Mutations in a 71-residue minibinder against a Desulfovibrio helix-turn-helix protein

Target, a helix-turn-helix domain-containing protein from Desulfovibrio (possibly one domain of it): MEIAFPEAYARILEATGCDGQADLAQELGIPQALISDSRRRGEIRAEILLALLEQFAFAPHWICTGEGQRHFNALDQLQKINGYLKEKLENARSRFVSTQAHEGGSNE
Starting minibinder: SEEELRAFAEVVIIFLRRRLAPLKEYGVDVEAYLERLKKRIRENAKSKEDIQELAKKKIDPIIDDLVRRLQ

Here is the predicted structure of the unmutated complex.
């Protein structure tokens, strides 16, 4: 993802109300190392973009470029994909548990 | 707009990569499925709903692959 990183990082801090890297990491609930790596490489990690999307609805395109809508306005469509995935995983989990009765085993 | 569709597609791919990453532990080639999805989106999608439907269609074979590997 192509970005003008110094502007994007400043945009993140301003939009979240955070005072720096440690504050941002705590606010997003992600390891500070992810933010450090992003700053060092000049690239915003996907984990950071998704945390911003999930917690603030900030559009990754806006975060990266400053252009377009600040808020991601397709959360309904994304939630439909998420709901479908959750349903399929639950269905598979049910079948997996039934199959595993002979082998023993667990997953999380 | 084309930029909005591209932005939405990027979000969908980022989201799916993160949610499906644990399936790699079971041998599912998640990245290969995602590359095929990206190609289908580039070639066929003209709306956010198109992207939504293409993503759902790709989820089916990924989950089937997981189930086969668990059995």

Every structure described here was modelled, and every change in binding is a computational model's prediction, not an observation.

The binder met the target through its helices 1 and 3. In helix 1, Phe8 lay against target Phe72, Ala74 and Gln77, and Val11 against Pro60, Phe72 and Leu78. Val12 touched Ile81, Ile14 and Arg18 touched Leu50, Phe15 covered Leu78 and Asn82, and Arg19 and Leu20 met Leu85. In helix 3, Lys48, Gln52, Ala55, Lys56, Ile59, Asp60, Ile63, Val67 and Leu70 followed the target from Asn73 to Phe96. The surface they covered was mostly greasy, with polar and charged residues such as Asn82 and Lys88 among the hydrophobic ones. The starting design was the first current lead.

1. The first mutant carried L20E, in helix 1, where Leu20 packed on target Leu85. L20E was predicted to diminish affinity strongly, and the lead was kept. No dependable pose was obtained, so the contacts of Glu20 could not be read. A likely reason is that a charged carboxylate is poorly suited to a place beside a leucine.

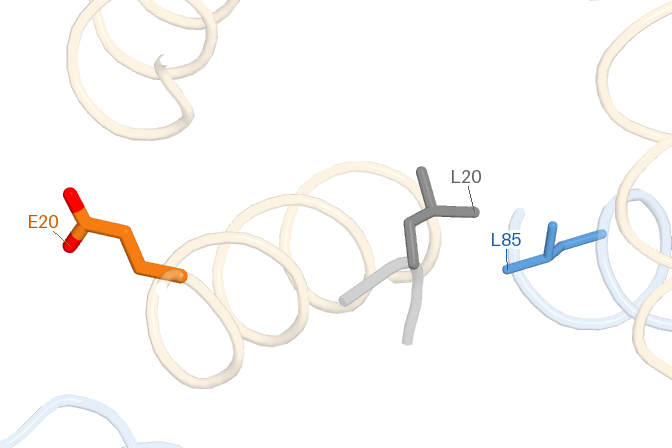
Close-up of L20E laid onto the earlier design's pose, with the old side chain gray, the new one orange and target Leu85 blue. These views use one predicted model apiece and draw its polar contacts as dashes; only those that persist from model to model count as bonds in the text.

2. This mutant combined K48Y and D64W, both in helix 3. Lys48 hydrogen-bonded to target Asn73 and packed on Ala74, while Asp64 had no steady contact with the target. By the model's reckoning, the K48Y + D64W variant was a weaker binder than the current lead, which stayed in place. Tyr48 kept Ala74 and added Phe72 but lost the hydrogen bond, and Trp64 still touched nothing steadily. Elsewhere, binder Arg18 gained a salt bridge with Glu54 and Gln52 a hydrogen bond to Gln77, while Asp60 lost its salt bridge with Lys88. That lost charge pair may have contributed, but the two mutations were not separated.

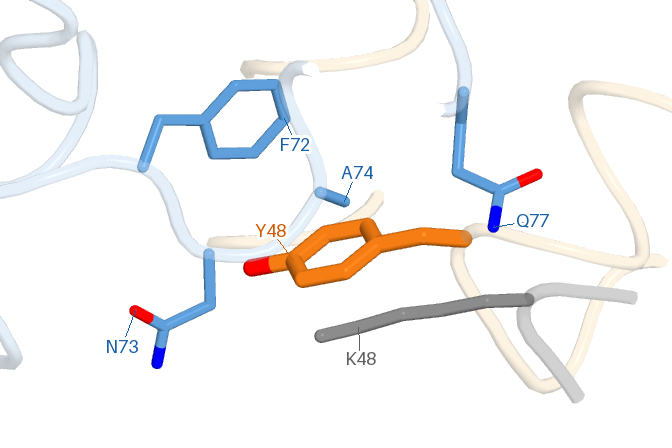
Close-up of K48Y, with target Phe72, Asn73, Ala74 and Gln77.

3. The next mutant paired K48L with L66Y. Lys48 had the same contacts with Asn73 and Ala74 as before, and Leu66, further along helix 3, only grazed target Leu89. The K48L + L66Y variant showed better predicted binding and became the current lead, with both mutations carried forward. Leu48 gave up the hydrogen bond and packed on Gln77, Tyr66 made no steady contact, and binder Phe8 added Leu78. An uncharged side chain may suit this greasy edge better than lysine, though the contacts explain little and the pair was not split.

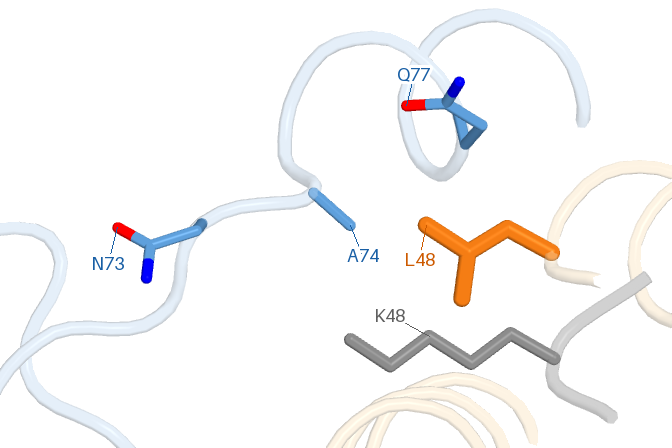
Close-up of K48L, with target Asn73, Ala74 and Gln77.

4. A7E changed a small helix 1 residue that made only light contact with target Phe72. A7E was predicted to leave affinity about intact, and the lead did not change. Glu7 packed on target His61 instead. The added contact apparently brought no net gain, perhaps because a charged side chain gains little from packing.

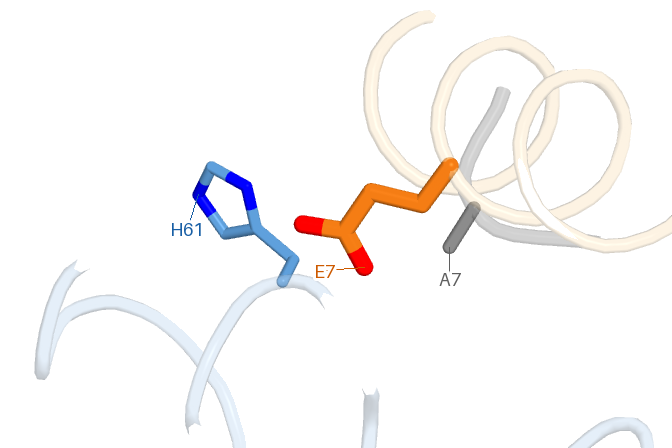
Close-up of A7E, with target His61.

5. I14V trimmed a helix 1 side chain that packed on target Leu50 and Pro60. By the model's reckoning, the I14V variant was a weaker binder than the current lead, so Ile14 was retained. Val14 packed on Ala46, Glu47 and Leu50, and neighbouring residues made some new contacts, but Phe8 and Val11 both lost Phe72, and Val11 also lost Leu78. The smaller valine may have let the helix settle in a less favorable way.

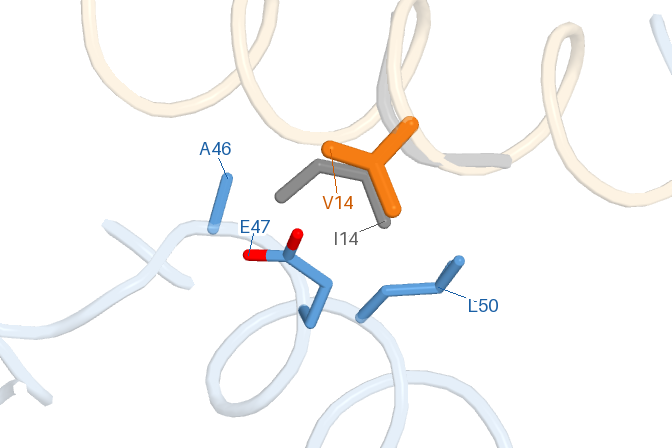
Close-up of I14V, with the old binder laid onto the new pose and target Ala46, Glu47 and Leu50 drawn.

6. F15L replaced an aromatic residue of helix 1 that packed on target Leu78 and Asn82. The F15L variant showed better predicted binding and became the current lead, now carrying K48L, L66Y and F15L. Leu15 touched the same two residues, while Phe8 gained Ile81 and binder Arg19 came close to the like-charged Lys86. The contacts scarcely account for the gain; a smaller, flexible aliphatic side chain may simply fit better here.

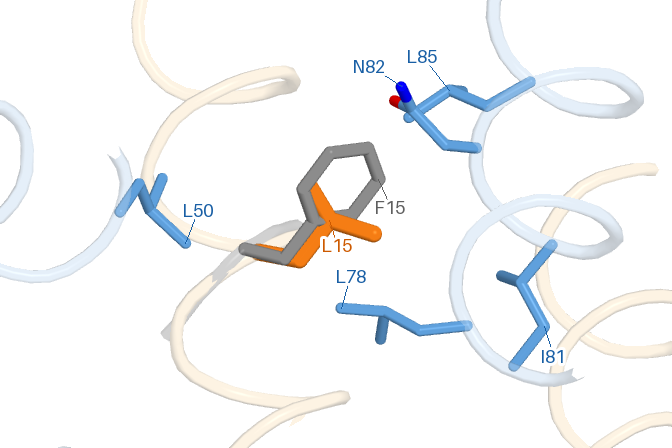
Close-up of F15L, with target Leu50, Leu78, Ile81, Asn82 and Leu85.

7. R19K exchanged one basic residue for another in helix 1. Arg19 hydrogen-bonded to target Asn82, packed on Leu85 and lay near Lys86. R19K was predicted to leave affinity about intact, and Arg19 stayed in the lead. Lys19 still packed on Leu85 but lost the hydrogen bond, along with the close approach to Lys86. Keeping the positive charge and a long side chain was probably enough.

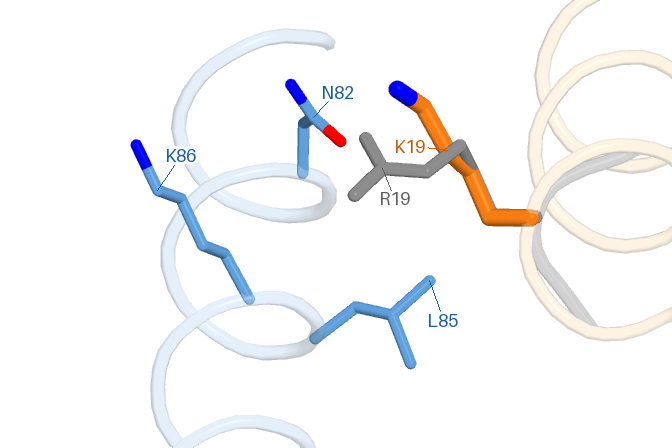
Close-up of R19K, with target Asn82, Leu85 and Lys86.

8. This mutant combined I14M and L15V, adjacent in helix 1. Ile14 packed on target Leu50 and Pro60, and Leu15 on Leu78 and Asn82. By the model's reckoning, the I14M + L15V variant was a weaker binder than the current lead, which was kept. Met14 held its old contacts and added Ala46 and Leu49, whereas Val15 kept Leu78 but lost Asn82. Arg18 also drew near the like-charged Arg45. The shorter reach of Val15 may have cost something, but neither mutation was tested alone here.

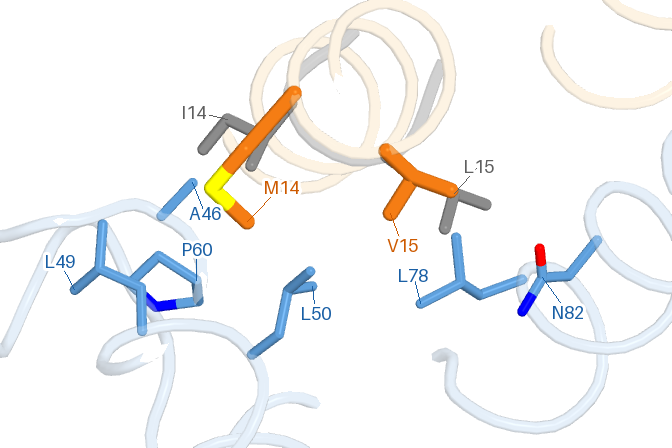
Close-up of I14M and L15V, with target Ala46, Leu49, Leu50, Pro60, Leu78 and Asn82.

9. Q52R placed a positive charge in helix 3, where Gln52 packed on target Lys80 and Ile81. The Q52R variant showed about the same predicted binding, and Gln52 remained. Arg52 kept both packing contacts and gained a hydrogen bond to Gln77, but its charge lay close to that of Lys80. The new bond and the like-charge repulsion may roughly have cancelled.

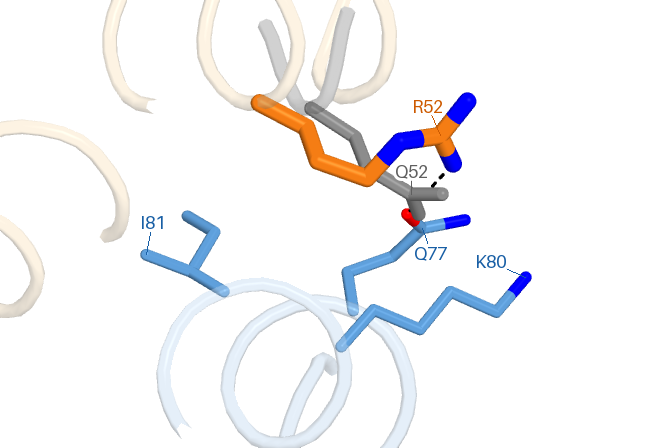
Close-up of Q52R, with target Gln77, Lys80 and Ile81.

10. Here V11Y in helix 1 was joined with L48F in helix 3. Val11 packed on target Pro60, Phe72 and Leu78, and Leu48 made slight contact with Ala74 and Gln77. V11Y + L48F was predicted to diminish affinity strongly, and neither mutation was carried forward. The modelled pose was too uncertain to assign contacts to Tyr11 or Phe48. Tyrosine is much bulkier than valine and may not have fitted among those three residues, though the share of each mutation is unknown.

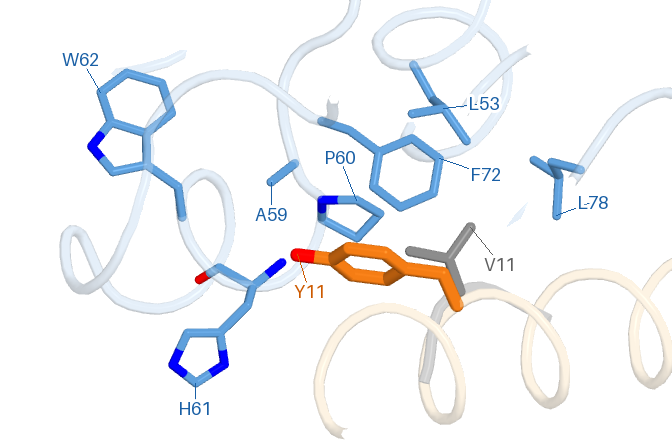
Close-up of V11Y laid onto the earlier design's pose, with target Leu53, Ala59, Pro60, His61, Trp62, Phe72 and Leu78.

11. This mutant combined E10L and K56Y. Glu10, in helix 1, lightly touched target Met1 and His61; Lys56, in helix 3, packed on Tyr84. By the model's reckoning, the E10L + K56Y variant was a much weaker binder than the current lead, which stayed. Leu10 made faint contact with Met1 and Ala46, and Tyr56 kept Tyr84 and added Ile81. Binder Glu3 gained His61, while Arg18 lost its packing and salt bridge with Glu47. These changes do not explain so large a drop, nor which mutation caused it.

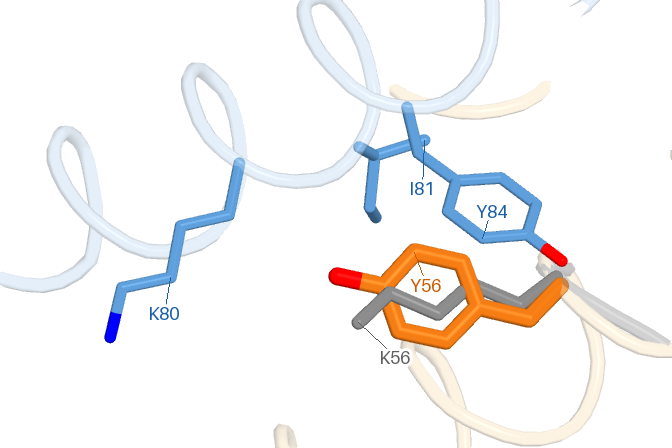
Close-up of K56Y, with the old binder laid onto the new pose and target Lys80, Ile81 and Tyr84 drawn.

12. R18P in helix 1 was combined with V67K in helix 3. Arg18 packed on target Ala46, Glu47 and Leu50 and formed a salt bridge with Glu47; Val67 packed on Ala92. The R18P + V67K variant showed much poorer predicted binding, and the lead was unchanged. The model settled on no trustworthy pose, leaving the new contacts unknown. Proline tends to break helices, which probably hurt, but the effect of Lys67 was not isolated.

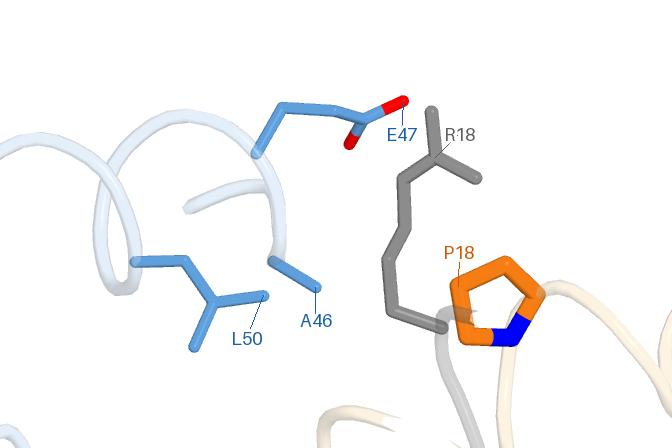
Close-up of R18P laid onto the earlier design's pose, with target Ala46, Glu47 and Leu50.

13. L23Y and A55W were introduced together. Leu23, in helix 1, just reached target Leu89, and Ala55, in helix 3, packed on Ile81. L23Y + A55W was predicted to diminish affinity strongly, and both original residues were kept. Contacts could not be assigned with any confidence. Tryptophan is far larger than alanine and may have been too big for the space facing Ile81, though L23Y could also have contributed.

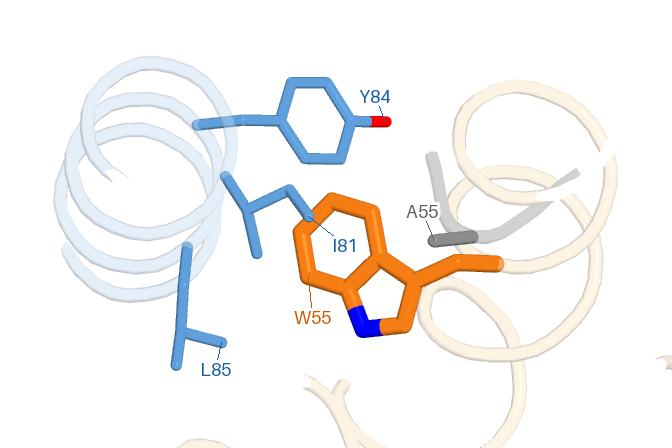
Close-up of A55W, with target Ile81, Tyr84 and Leu85.

14. I63V shortened a helix 3 side chain that packed on target Lys88 and Leu89. By the model's reckoning, the I63V variant was about as good a binder as the current lead, and Ile63 was retained. Val63 kept Lys88 and lost Leu89. Both side chains are aliphatic, so the greasy character of the position was preserved, which may be why the smaller one was tolerated.

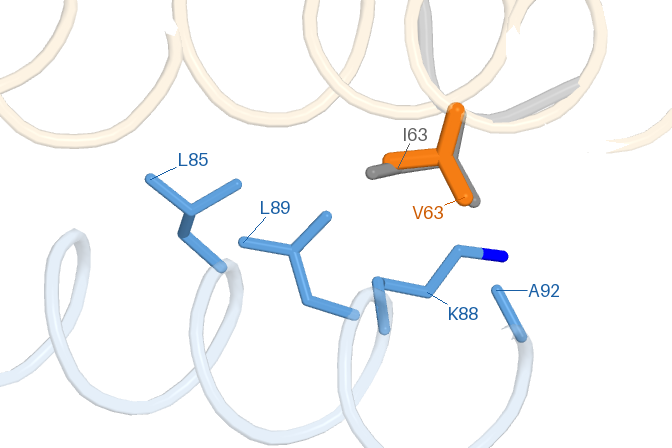
Close-up of I63V, with target Leu85, Lys88, Leu89 and Ala92.

15. R18V in helix 1 was paired with N44Y in helix 2. Arg18 packed on target Ala46, Glu47 and Leu50 and held the salt bridge with Glu47; Asn44 had no steady contact. The R18V + N44Y variant showed much better predicted binding and became the current lead, adding both mutations to K48L, L66Y and F15L. Val18 lost the salt bridge but packed on the same three residues, and Tyr44 remained without steady contact. Val11 gained Leu53, Ile14 gained Leu49 and Leu15 gained Ile81, while Gln52 lost Lys80. A compact hydrophobic side chain may suit the ground near Ala46 and Leu50, but the contribution of Tyr44 was not separated.

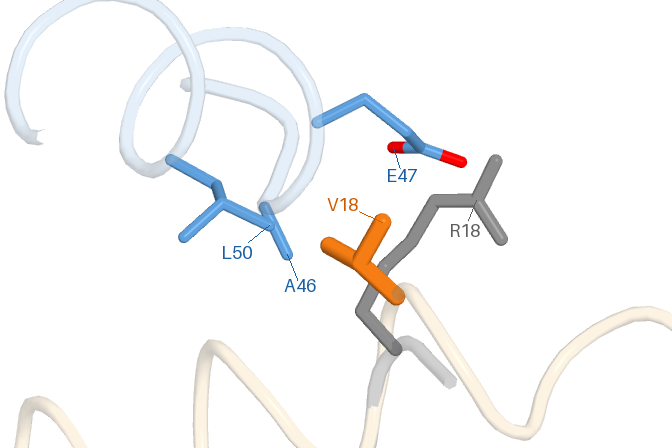
Close-up of R18V, with target Ala46, Glu47 and Leu50.

16. L23V altered a helix 1 residue that barely reached target Leu89. L23V was predicted to diminish affinity strongly, and Leu23 was kept. The binder's pose shifted: Val23 packed on target Pro60, and Ile14 lost Leu50. Leu23 touched the target so little that its value may lie in supporting the binder's own shape, although the contacts cannot confirm this.

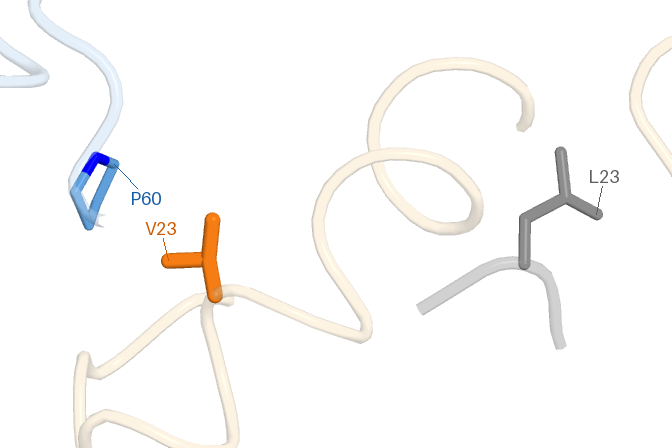
Close-up of L23V, with the old binder laid onto the new pose and target Pro60 drawn.

17. L15F and V18I were tested together in helix 1. Leu15 packed on target Leu50, Leu78, Ile81 and Asn82, and Val18 on Ala46, Glu47 and Leu50. By the model's reckoning, the L15F + V18I variant was a much weaker binder than the current lead, which stayed. Phe15 lost Ile81 and Ile18 lost Glu47. Ile14 lost Leu50, and the side chain of Gln52 lost its hydrogen bond to the backbone of Gln77, although Gln52 regained Lys80 and Val67 gained Arg95. Two larger side chains so close together may have crowded the interface; which mattered more is unknown.

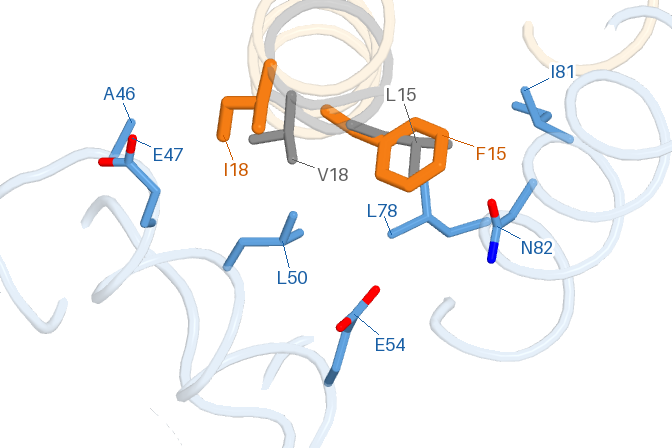
Close-up of L15F and V18I, with target Ala46, Glu47, Leu50, Glu54, Leu78, Ile81 and Asn82.

18. V11M in helix 1 was combined with Y66V in helix 3. Val11 packed on target Leu53, Pro60, Phe72 and Leu78, and Tyr66, by then, on Ala92. The V11M + Y66V variant showed much poorer predicted binding and was not carried forward. Met11 kept all its contacts and added Ala59, while Val66 had no steady contact. The smaller Val66 losing Ala92 may be part of the cause, but the pair was not separated.

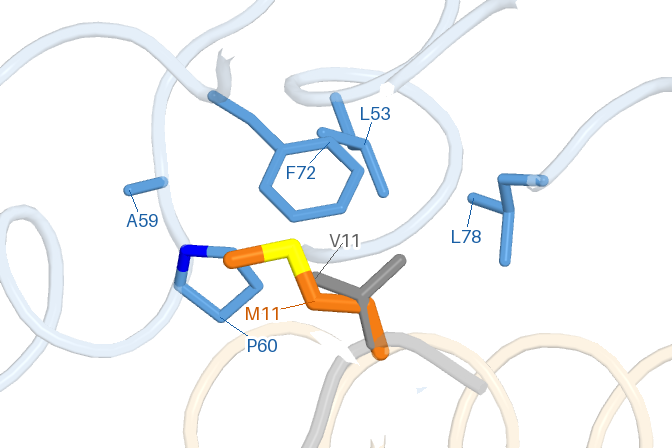
Close-up of V11M, with target Leu53, Ala59, Pro60, Phe72 and Leu78.

The best design overall was therefore the mutant carrying F15L, R18V, N44Y, K48L and L66Y, with predicted binding far better than that of the starting design.

Final minibinder: SEEELRAFAEVVIILLRVRLAPLKEYGVDVEAYLERLKKRIREYAKSLEDIQELAKKKIDPIIDDYVRRLQ

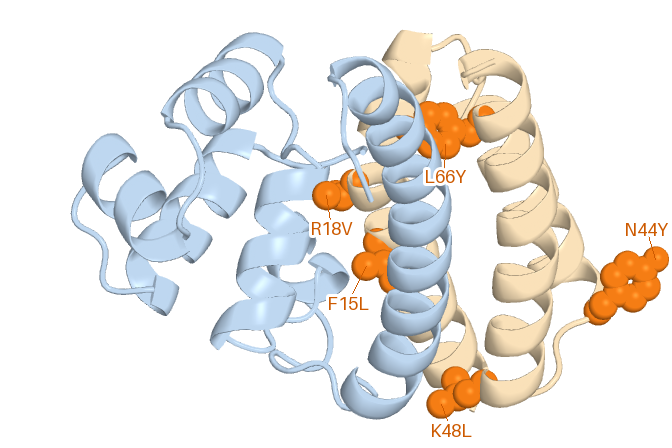
The whole final complex, with the target pale blue, the binder pale orange and the side chains that differ from the start shown as orange spheres.

For this target, the predictions favored a binder whose helix 1 presents compact aliphatic side chains. Leu20, beside target Leu85, should stay hydrophobic, since glutamate there was strongly disfavored. Ile14 looked better than valine, and methionine did not help in a pair. Leucine was preferred to phenylalanine at position 15; valine there was tried only in a losing pair. Valine at 18 came with the largest gain, though alongside N44Y, while proline and isoleucine there appeared only in losing pairs. Val11, set among Leu53, Pro60, Phe72 and Leu78, is best left alone, as both larger replacements fell in losing pairs. Leu23 also deserves protection despite its faint contact, because even valine was costly.

Polar contacts seemed to matter at fewer places. Position 19 accepted arginine or lysine near Asn82 and Leu85, and position 52 accepted glutamine or arginine near Gln77 and Ile81. In the final model, Asp60 pairs with target Lys88 and is worth keeping, although it was never mutated.

Along helix 3, position 63 needs an aliphatic residue, and either isoleucine or valine served. Leu48 and Tyr66 improved the prediction together, so their separate worth is uncertain; aromatic residues at 48 appeared only in losing pairs. Ala55 should probably stay small and Val67 uncharged, though these cautions also rest on paired mutations. Above all, the predictions advise against placing acid beside Leu85, breaking helix 1, or adding bulk where the helices already sit close to the target.